# Shaping a minibinder against a Knr4/Smi1-like protein

A methionine on one of the target's helices lay in the binding site, offering a nonpolar surface among many serines and asparagines. The target was a Knr4/Smi1-like domain-containing protein from Bacteroidota, and its partner was a 65-residue minibinder.

Target sequence: MENVFFINNDLKFKGNKSTLTQEDILKNISFAFQGQKDFVLFYTLYNGVIFPYGAFFYRDSFYEVSSNDYNFLDVGAFFEISNSNNSIEKMWESLREDLRTKEIASKYFPFGNDSSGNLYCIESKSGIVVYFTHENPKDITEVAPSFLDFCNKIQGAMR

Starting binder: MSEDSEDKRELLEEAREIADDVEELMEEFPPEKGDSILYFMLYMTADQLIKVIRFLIEENEEEAE

In silico complex, binder last:
Amino acid sequence: MENVFFINNDLKFKGNKSTLTQEDILKNISFAFQGQKDFVLFYTLYNGVIFPYGAFFYRDSFYEVSSNDYNFLDVGAFFEISNSNNSIEKMWESLREDLRTKEIASKYFPFGNDSSGNLYCIESKSGIVVYFTHENPKDITEVAPSFLDFCNKIQGAMR
Amino acid sequence: MSEDSEDKRELLEEAREIADDVEELMEEFPPEKGDSILYFMLYMTADQLIKVIRFLIEENEEEAE
Repeated sequence: MENVFFINNDLKFKGNKSTLTQEDILKNISFAFQGQKDFVLFYTLYNGVIFPYGAFFYRDSFYEVSSNDYNFLDVGAFFEISNSNNSIEKMWESLREDLRTKEIASKYFPFGNDSSGNLYCIESKSGIVVYFTHENPKDITEVAPSFLDFCNKIQGAMR
Repeated sequence: MSEDSEDKRELLEEAREIADDVEELMEEFPPEKGDSILYFMLYMTADQLIKVIRFLIEENEEEAE
């Protein structure tokens, strides 16, 4: 089977070889969402990803973007599933414990960031990928219809 | 070995030392329960940057060989 993640030829990435089973991954996801099987497959292949040469995402790949909004986003990393301080579980716990993000944490599951520390999350049930900044955590931005769609539209070069 | 290769090697060693120092600080001051989300966001960004820096150092050392 060909790799169904990161399909753009100009994108260079470094994924850590995963040793996680489907059971290991499902234990760390507290709610179900559409496209969950692609997320699980991803983490059976890669447990954490970085983009040493840059990774770029344009919101108009899936949604209309008003002229007053930014279209361009960068992609920093996909977090690992582990017991370490740099894991999905630790970031999710921090969302639950911070007063500014506590109510958001019940709907959104963080899996990655941009270079400024803002977060990419998956919405419970729908599986929509959203983006949330530290400056305005109440302003949730829809980015892609699914985790797989998000991965497939990440580019290695700016427009 | 040329002077340009020696300069590159010295820069790679300096970059490694900086990465080691920053990573040591991160190990001394990990985010703790109750800390602001901003600290966790910064910590994760720093972790990402260190991983990228180490990848690039390793890649450039292989080219110098």

The binder's second helix ran past that methionine, target M91, to target P52 and Y53, while the preceding loop met target E97 and R100. All structures and binding effects described here were computed, not measured in a laboratory. Each candidate added substitutions to the baseline, meaning the best design so far, and was compared with it.

## The loop and the ends of the helix

The first candidate, P30V/S36A, changed two loop residues: P30 grazed target N85, and S36 hydrogen-bonded to target R100. With this pair, the binder was predicted to hold the target less firmly. V30 rested on N85, but A36 only brushed target D98, and binder L38 also left R100. Losing the hold on R100 may have contributed, and the pair was dropped.

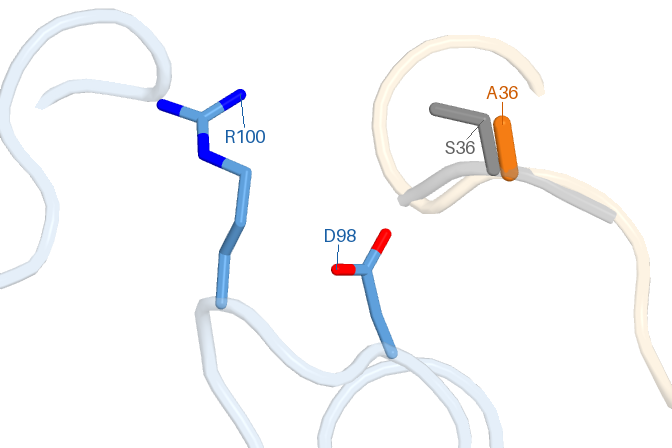
S36A beside target D98 and R100, with the old side chain gray, the new one orange and target residues blue. Only one of the repeated predictions is pictured each time, with dashes for its possible hydrogen bonds; the discussion ignores those that don't recur across predictions.

K33E/F55W replaced a lysine lying against target E97 and a phenylalanine covering target K14, P52 and Y53. Predicted binding fell far below the baseline. W55 kept the same partners, whereas E33 put a negative charge near E97. Repulsion was a plausible cause, though the bulkier ring could have shared the blame.

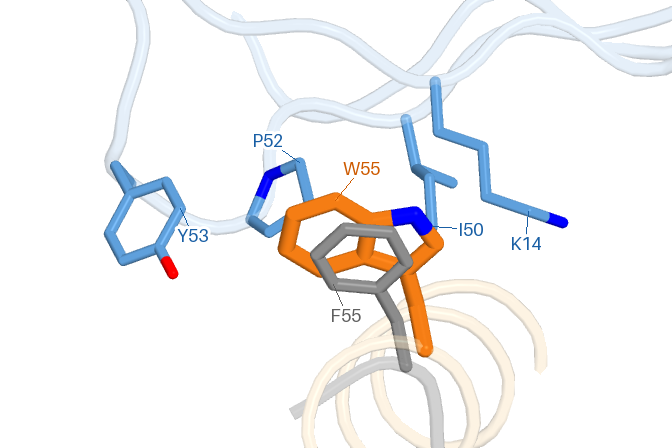
F55W with target K14, I50, P52 and Y53.

In M41I/L56M/E59L, the original M41 touched target G117, L119 and H134, while L56 leaned on target Y53 and E59 hydrogen-bonded to it. Carrying these substitutions, the binder formed a much weaker modelled interaction than the baseline. I41 missed L119, M56 stayed on Y53, and L59 scarcely reached it; binder S36 and L38 also released target R100. The missing bond to Y53 or the branched isoleucine's fit may have been responsible.

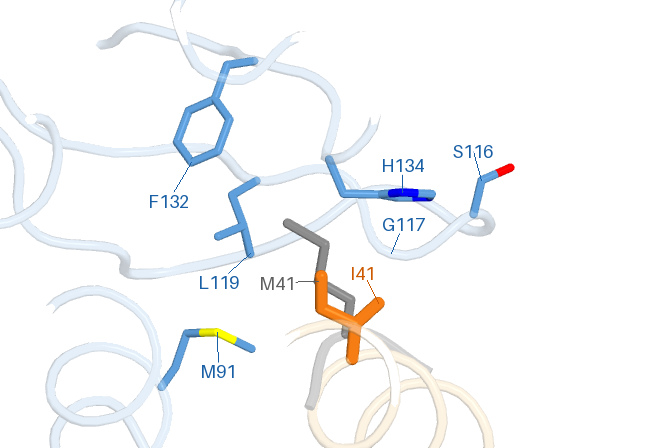
M41I among target M91, G117, L119 and H134.

M41A/K51Q shortened the same methionine and neutralized K51, which lay on target I50 and formed a salt bridge with target E80. With both, the binder was expected to hold the target about as firmly. A41 retained only target G117 and Q51 only I50, while binder K33 gained a salt bridge to target E97. Neither original side chain seemed essential, but without a gain the baseline stayed.

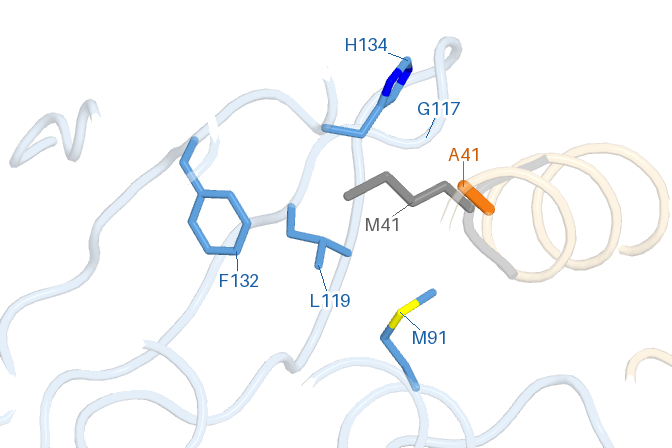
M41A among target M91, G117, L119 and H134.

## The middle of the helix

K33Y/L38N/M44Q altered the lysine beside target E97, a leucine against target R100 and H134, and a methionine nestled among target F79, N86 and M91. Computed binding dropped sharply from the baseline. Y33 found no lasting partner, and N38 only skimmed R100 and H134. Q44 kept its neighbors and added hydrogen bonds to the backbone of target N85 and S87. These perhaps failed to repay the loss of nonpolar side chains, since burying an amide means stripping away its water.

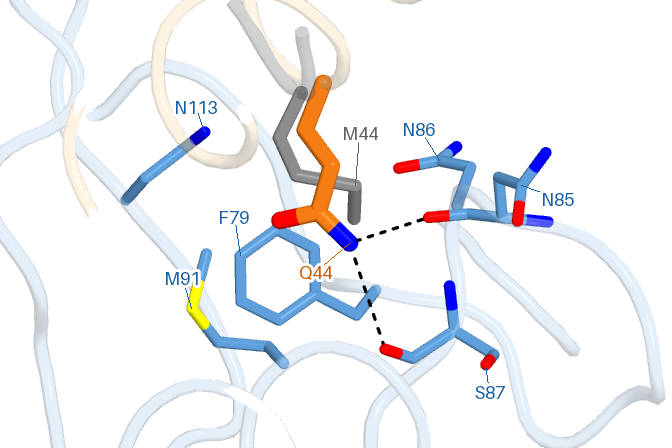
M44Q with target F79, N85, N86, S87 and M91.

E32G/T45V changed a loop glutamate with no stable target contact and a threonine that hydrogen-bonded to the backbone of target G117. Carrying the pair, the binder formed a stronger predicted interaction than the baseline, and both substitutions were carried forward. V45 settled against target S115, binder P30 met target N85, and binder K33 left target E97. Valine may have fitted well, or glycine may have relaxed the loop; neither was tested alone.

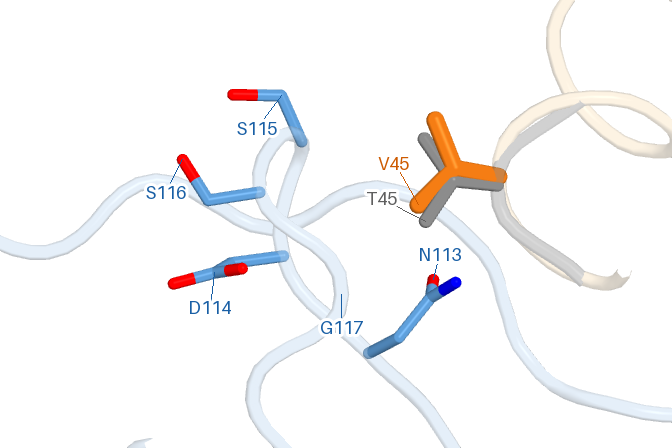
T45V beside target S115, S116 and G117.

F40N/V45H/D47L replaced that valine, a phenylalanine on target M91 and S94, and an aspartate hydrogen-bonded to target N86. With these, the modelled binder held the target far less firmly. N40 bonded to S94 but lost M91, H45 bonded to the backbone of target S115, and L47 traded N86 for target N85. Crowding by histidine or the loss of those M91 and N86 contacts could have outweighed the new bonds.

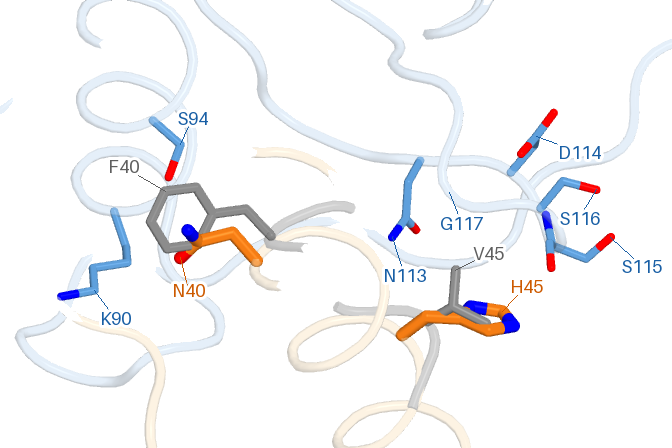
V45H and F40N with target K90, S94, S115 and G117.

Q48I/K51L/F55Y came next. Q48 touched target G76 and A77 and bonded to the G76 backbone, K51 paired with target E80, and F55 covered target K14, P52 and Y53. Predicted binding was level with the baseline, which was retained. I48 kept A77, L51 kept target I50, and Y55 kept K14 and P52, suggesting that the lost polar links were dispensable or offset by nonpolar packing.

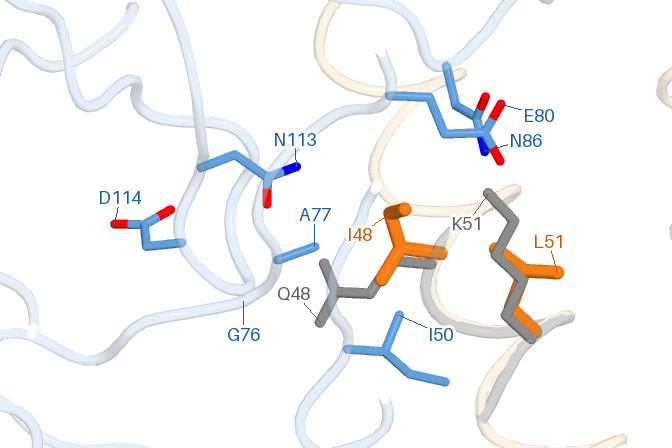
Q48I and K51L with target I50, G76, A77 and E80.

I37V/V45S trimmed an isoleucine lying on target S94, L95 and D98 and replaced the valine on target S115. The resulting interaction roughly matched the baseline in the prediction, and the pair was not kept. V37 preserved the isoleucine's contacts, and S45 restored the backbone bond to target G117. Position 45 therefore seemed to accept small side chains of either polarity.

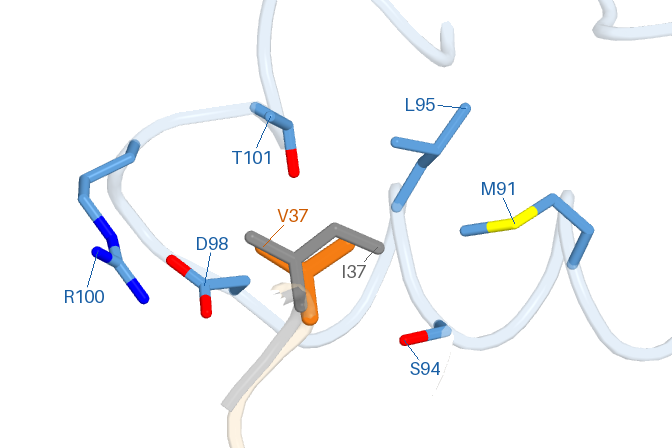
I37V with target S94, L95 and D98.

## Around target M91 and N85

F40Q/M41Y/L56F changed the phenylalanine on target M91 and S94, the methionine on target G117, L119 and H134, and the leucine on target Y53. With this trio, the binder was predicted to hold the target more firmly, and it became the baseline. Q40 kept its packing partners while hydrogen-bonding to S94 and the backbone of target N85. Y41 spanned M91, L119 and H134, and F56 reached target P52 as well as Y53. Added bonds and broader aromatic coverage plausibly helped, although no single substitution could be credited.

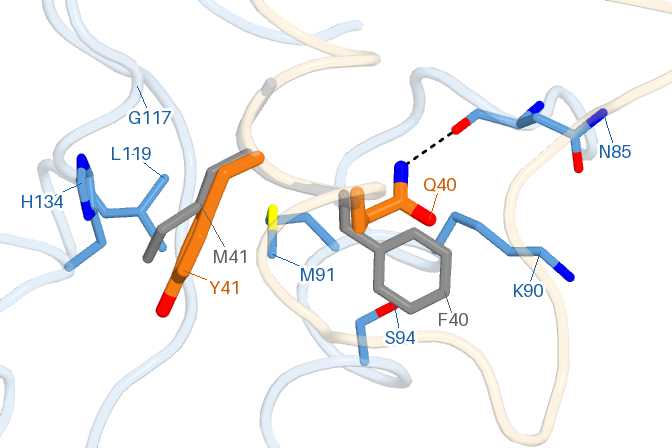
M41Y and F40Q with target N85, M91, S94, L119 and H134.

In L42K/Y43F, the leucine had no regular target partner, and the tyrosine rested on target N85 and N86. Computed binding stayed about flat, leaving the baseline in place. K42 likewise made no lasting contact, and F43 kept both asparagines, so the tyrosine hydroxyl appeared unnecessary.

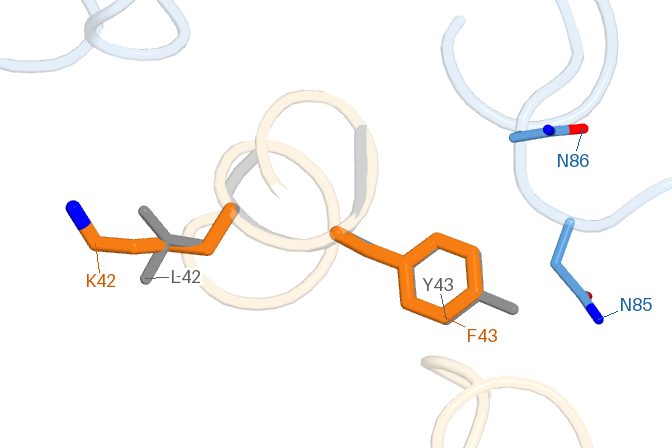
Y43F and L42K with target N85 and N86.

I37V/N60K shortened I37, which now touched target M91 as well as S94, L95 and D98, and replaced an asparagine outside the interface. Carrying both, the binder formed a modelled interaction comparable to the baseline. V37 lost M91 but regained a backbone hydrogen bond to D98, possibly an even trade, while K60 stayed unengaged.

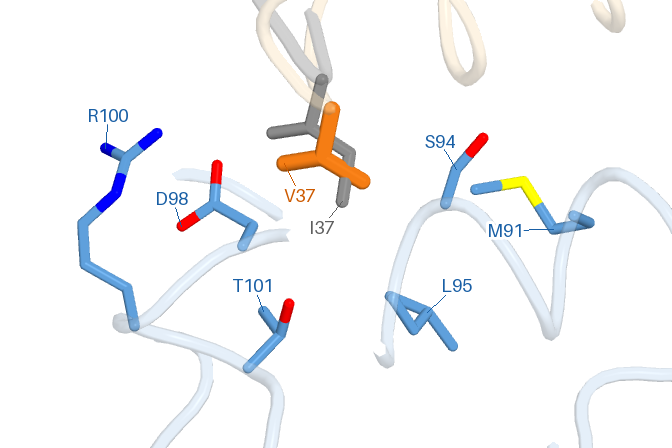
I37V with target M91, S94, L95 and D98.

I37V/Q48T combined the same trimming with replacement of the glutamine on target G76 and A77. With these, the binder was expected to grip the target about as firmly. V37 behaved as before, and T48 touched only A77. As with isoleucine at position 48, the bond to the G76 backbone seemed expendable.

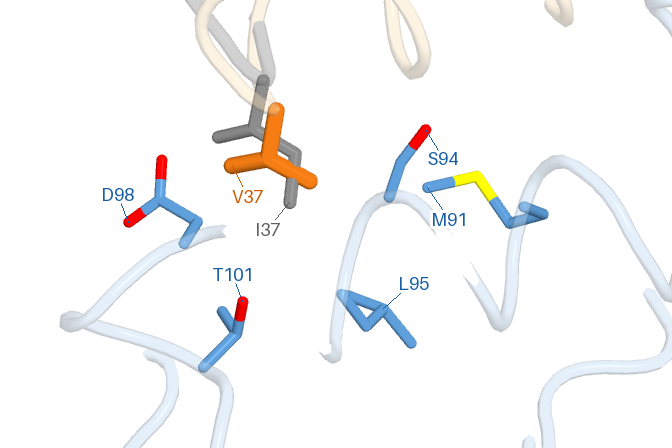
I37V near target M91, L95, D98 and T101.

S36H/Y43F changed a loop serine that had by now lost its target contact, along with the tyrosine on target N85 and N86. Predicted binding was essentially unchanged from the baseline. H36 found no steady partner and F43 kept the ring's contacts, which probably left the interface much as it was.

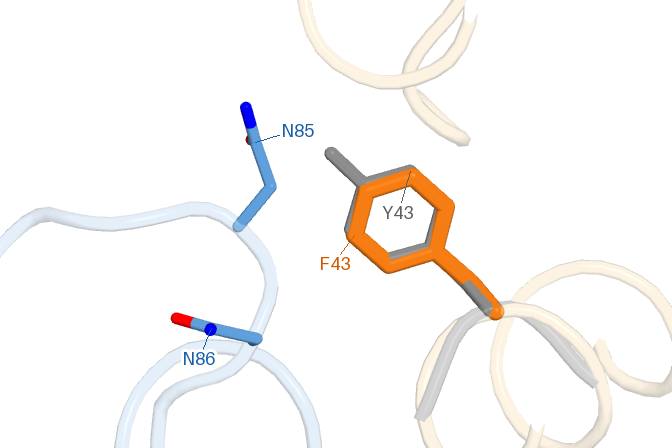
Y43F beside target N85 and N86.

E27N/Y43F paired that tyrosine substitution with one in the first helix, where E27 did not engage the target. The computed interaction was on a par with the baseline, so again nothing was carried forward. N27 stayed out of contact and F43 lay on target N85 and N86, further suggesting that the ring alone sufficed.

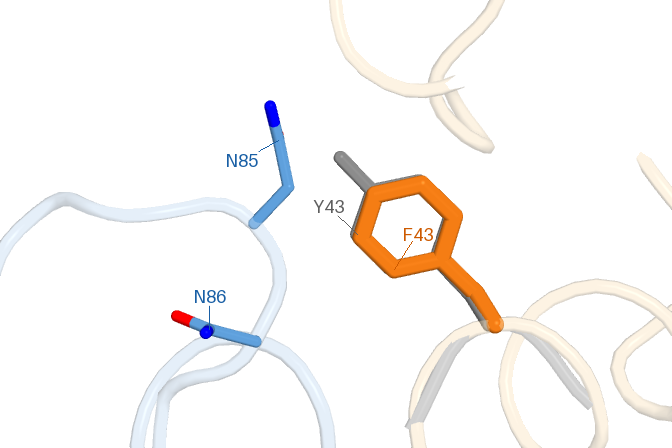
Y43F and the target asparagines N85 and N86.

## From target N86 to Y53

Y43Q/F56H put more polar side chains in place of the tyrosine on target N85 and N86 and the phenylalanine on target P52 and Y53. With them, the binder was predicted to hold the target less firmly. Q43 kept only N85, while H56 kept both partners and bonded to the P52 backbone. Binder Q40 and Q48 lost their bonds to target S94 and G76, respectively. Poorer packing at either substituted position may have outweighed the added bond.

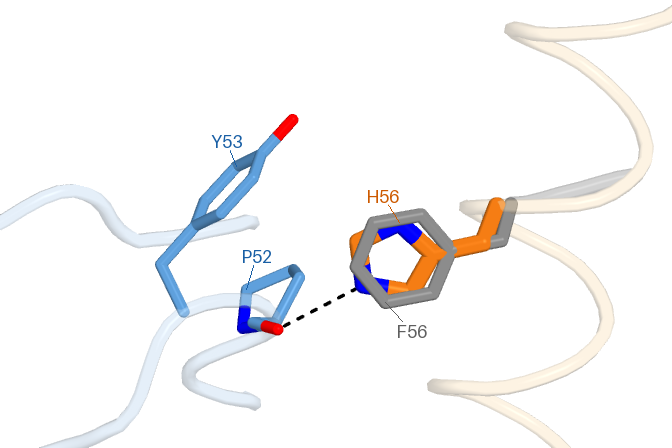
F56H with target P52 and Y53.

I37V/Y43F/M44G joined two familiar substitutions to removal of the methionine side chain lodged among target F79, N86 and M91. Carrying all three, the binder formed a weaker modelled interaction than the baseline. V37 and F43 made their usual contacts, but G44 only grazed target N86 and N113. Because the other two had been tolerated repeatedly, M44G was the likely cause: glycine leaves a gap and tends to destabilize helices.

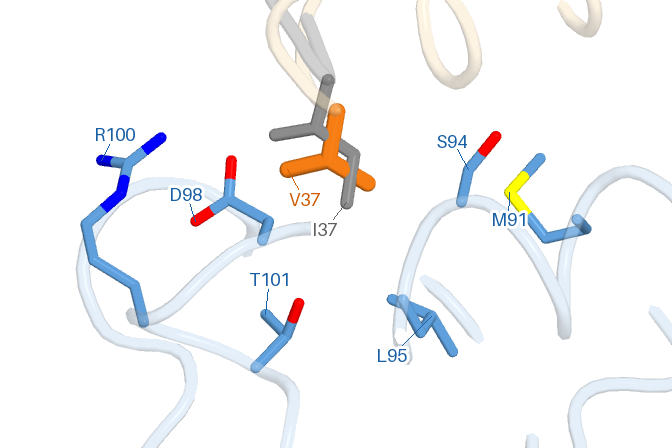
I37V among target M91, S94, L95 and D98.

Y43M/K51E replaced the ring on target N85 and N86 and reversed the charge of the lysine paired with target E80. Predicted binding went down relative to the baseline. M43 lost steady contact, and E51, still on target I50, sat near the like charge of E80. Binder Q40 and Q48 again lost their bonds to target S94 and G76. Since neutral residues had been tolerated at position 51, repulsion or the missing ring seemed likelier explanations than the broken salt bridge itself.

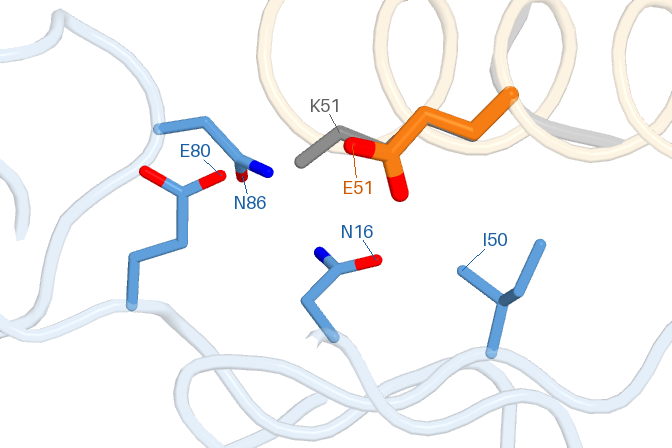
K51E with target N16, I50, E80 and N86.

## The whole interface

The best design carried E32G/F40Q/M41Y/T45V/L56F. It was predicted to bind better than the starting binder, and its interface was modelled with confidence.

Final binder: MSEDSEDKRELLEEAREIADDVEELMEEFPPGKGDSILYQYLYMVADQLIKVIRFFIEENEEEAE

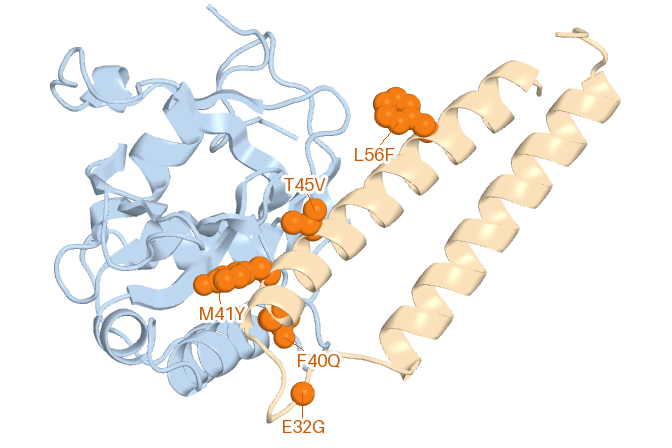
The final complex, with the target pale blue, the binder pale orange and side chains that differ from the start as orange spheres.

What this target wanted had to be inferred from grouped substitutions. The predictions favored a helix that surrounded target M91 using binder positions 37, 40, 41 and 44: isoleucine or valine at 37, a glutamine that both packed and hydrogen-bonded at 40, tyrosine at 41, and a long, nonpolar methionine at 44. They also favored an aromatic ring at 43 against target N85 and N86, a small residue at 45, and aspartate at 47 facing N86. Farther along, binder V52, F55 and F56 covered the patch around target P52 and Y53, with binder E59 bonding to that tyrosine. Position 48 tolerated isoleucine or threonine, and 51 accepted lysine, glutamine or leucine.

The predictions disfavored candidates that put acidic residues near target E80 or E97, emptied position 44 or made it polar, removed the ring at 43, put histidine at 45, or replaced the hydrogen-bonding acids at 47 and 59 with leucine. New hydrogen bonds looked most useful when the surrounding nonpolar packing was preserved.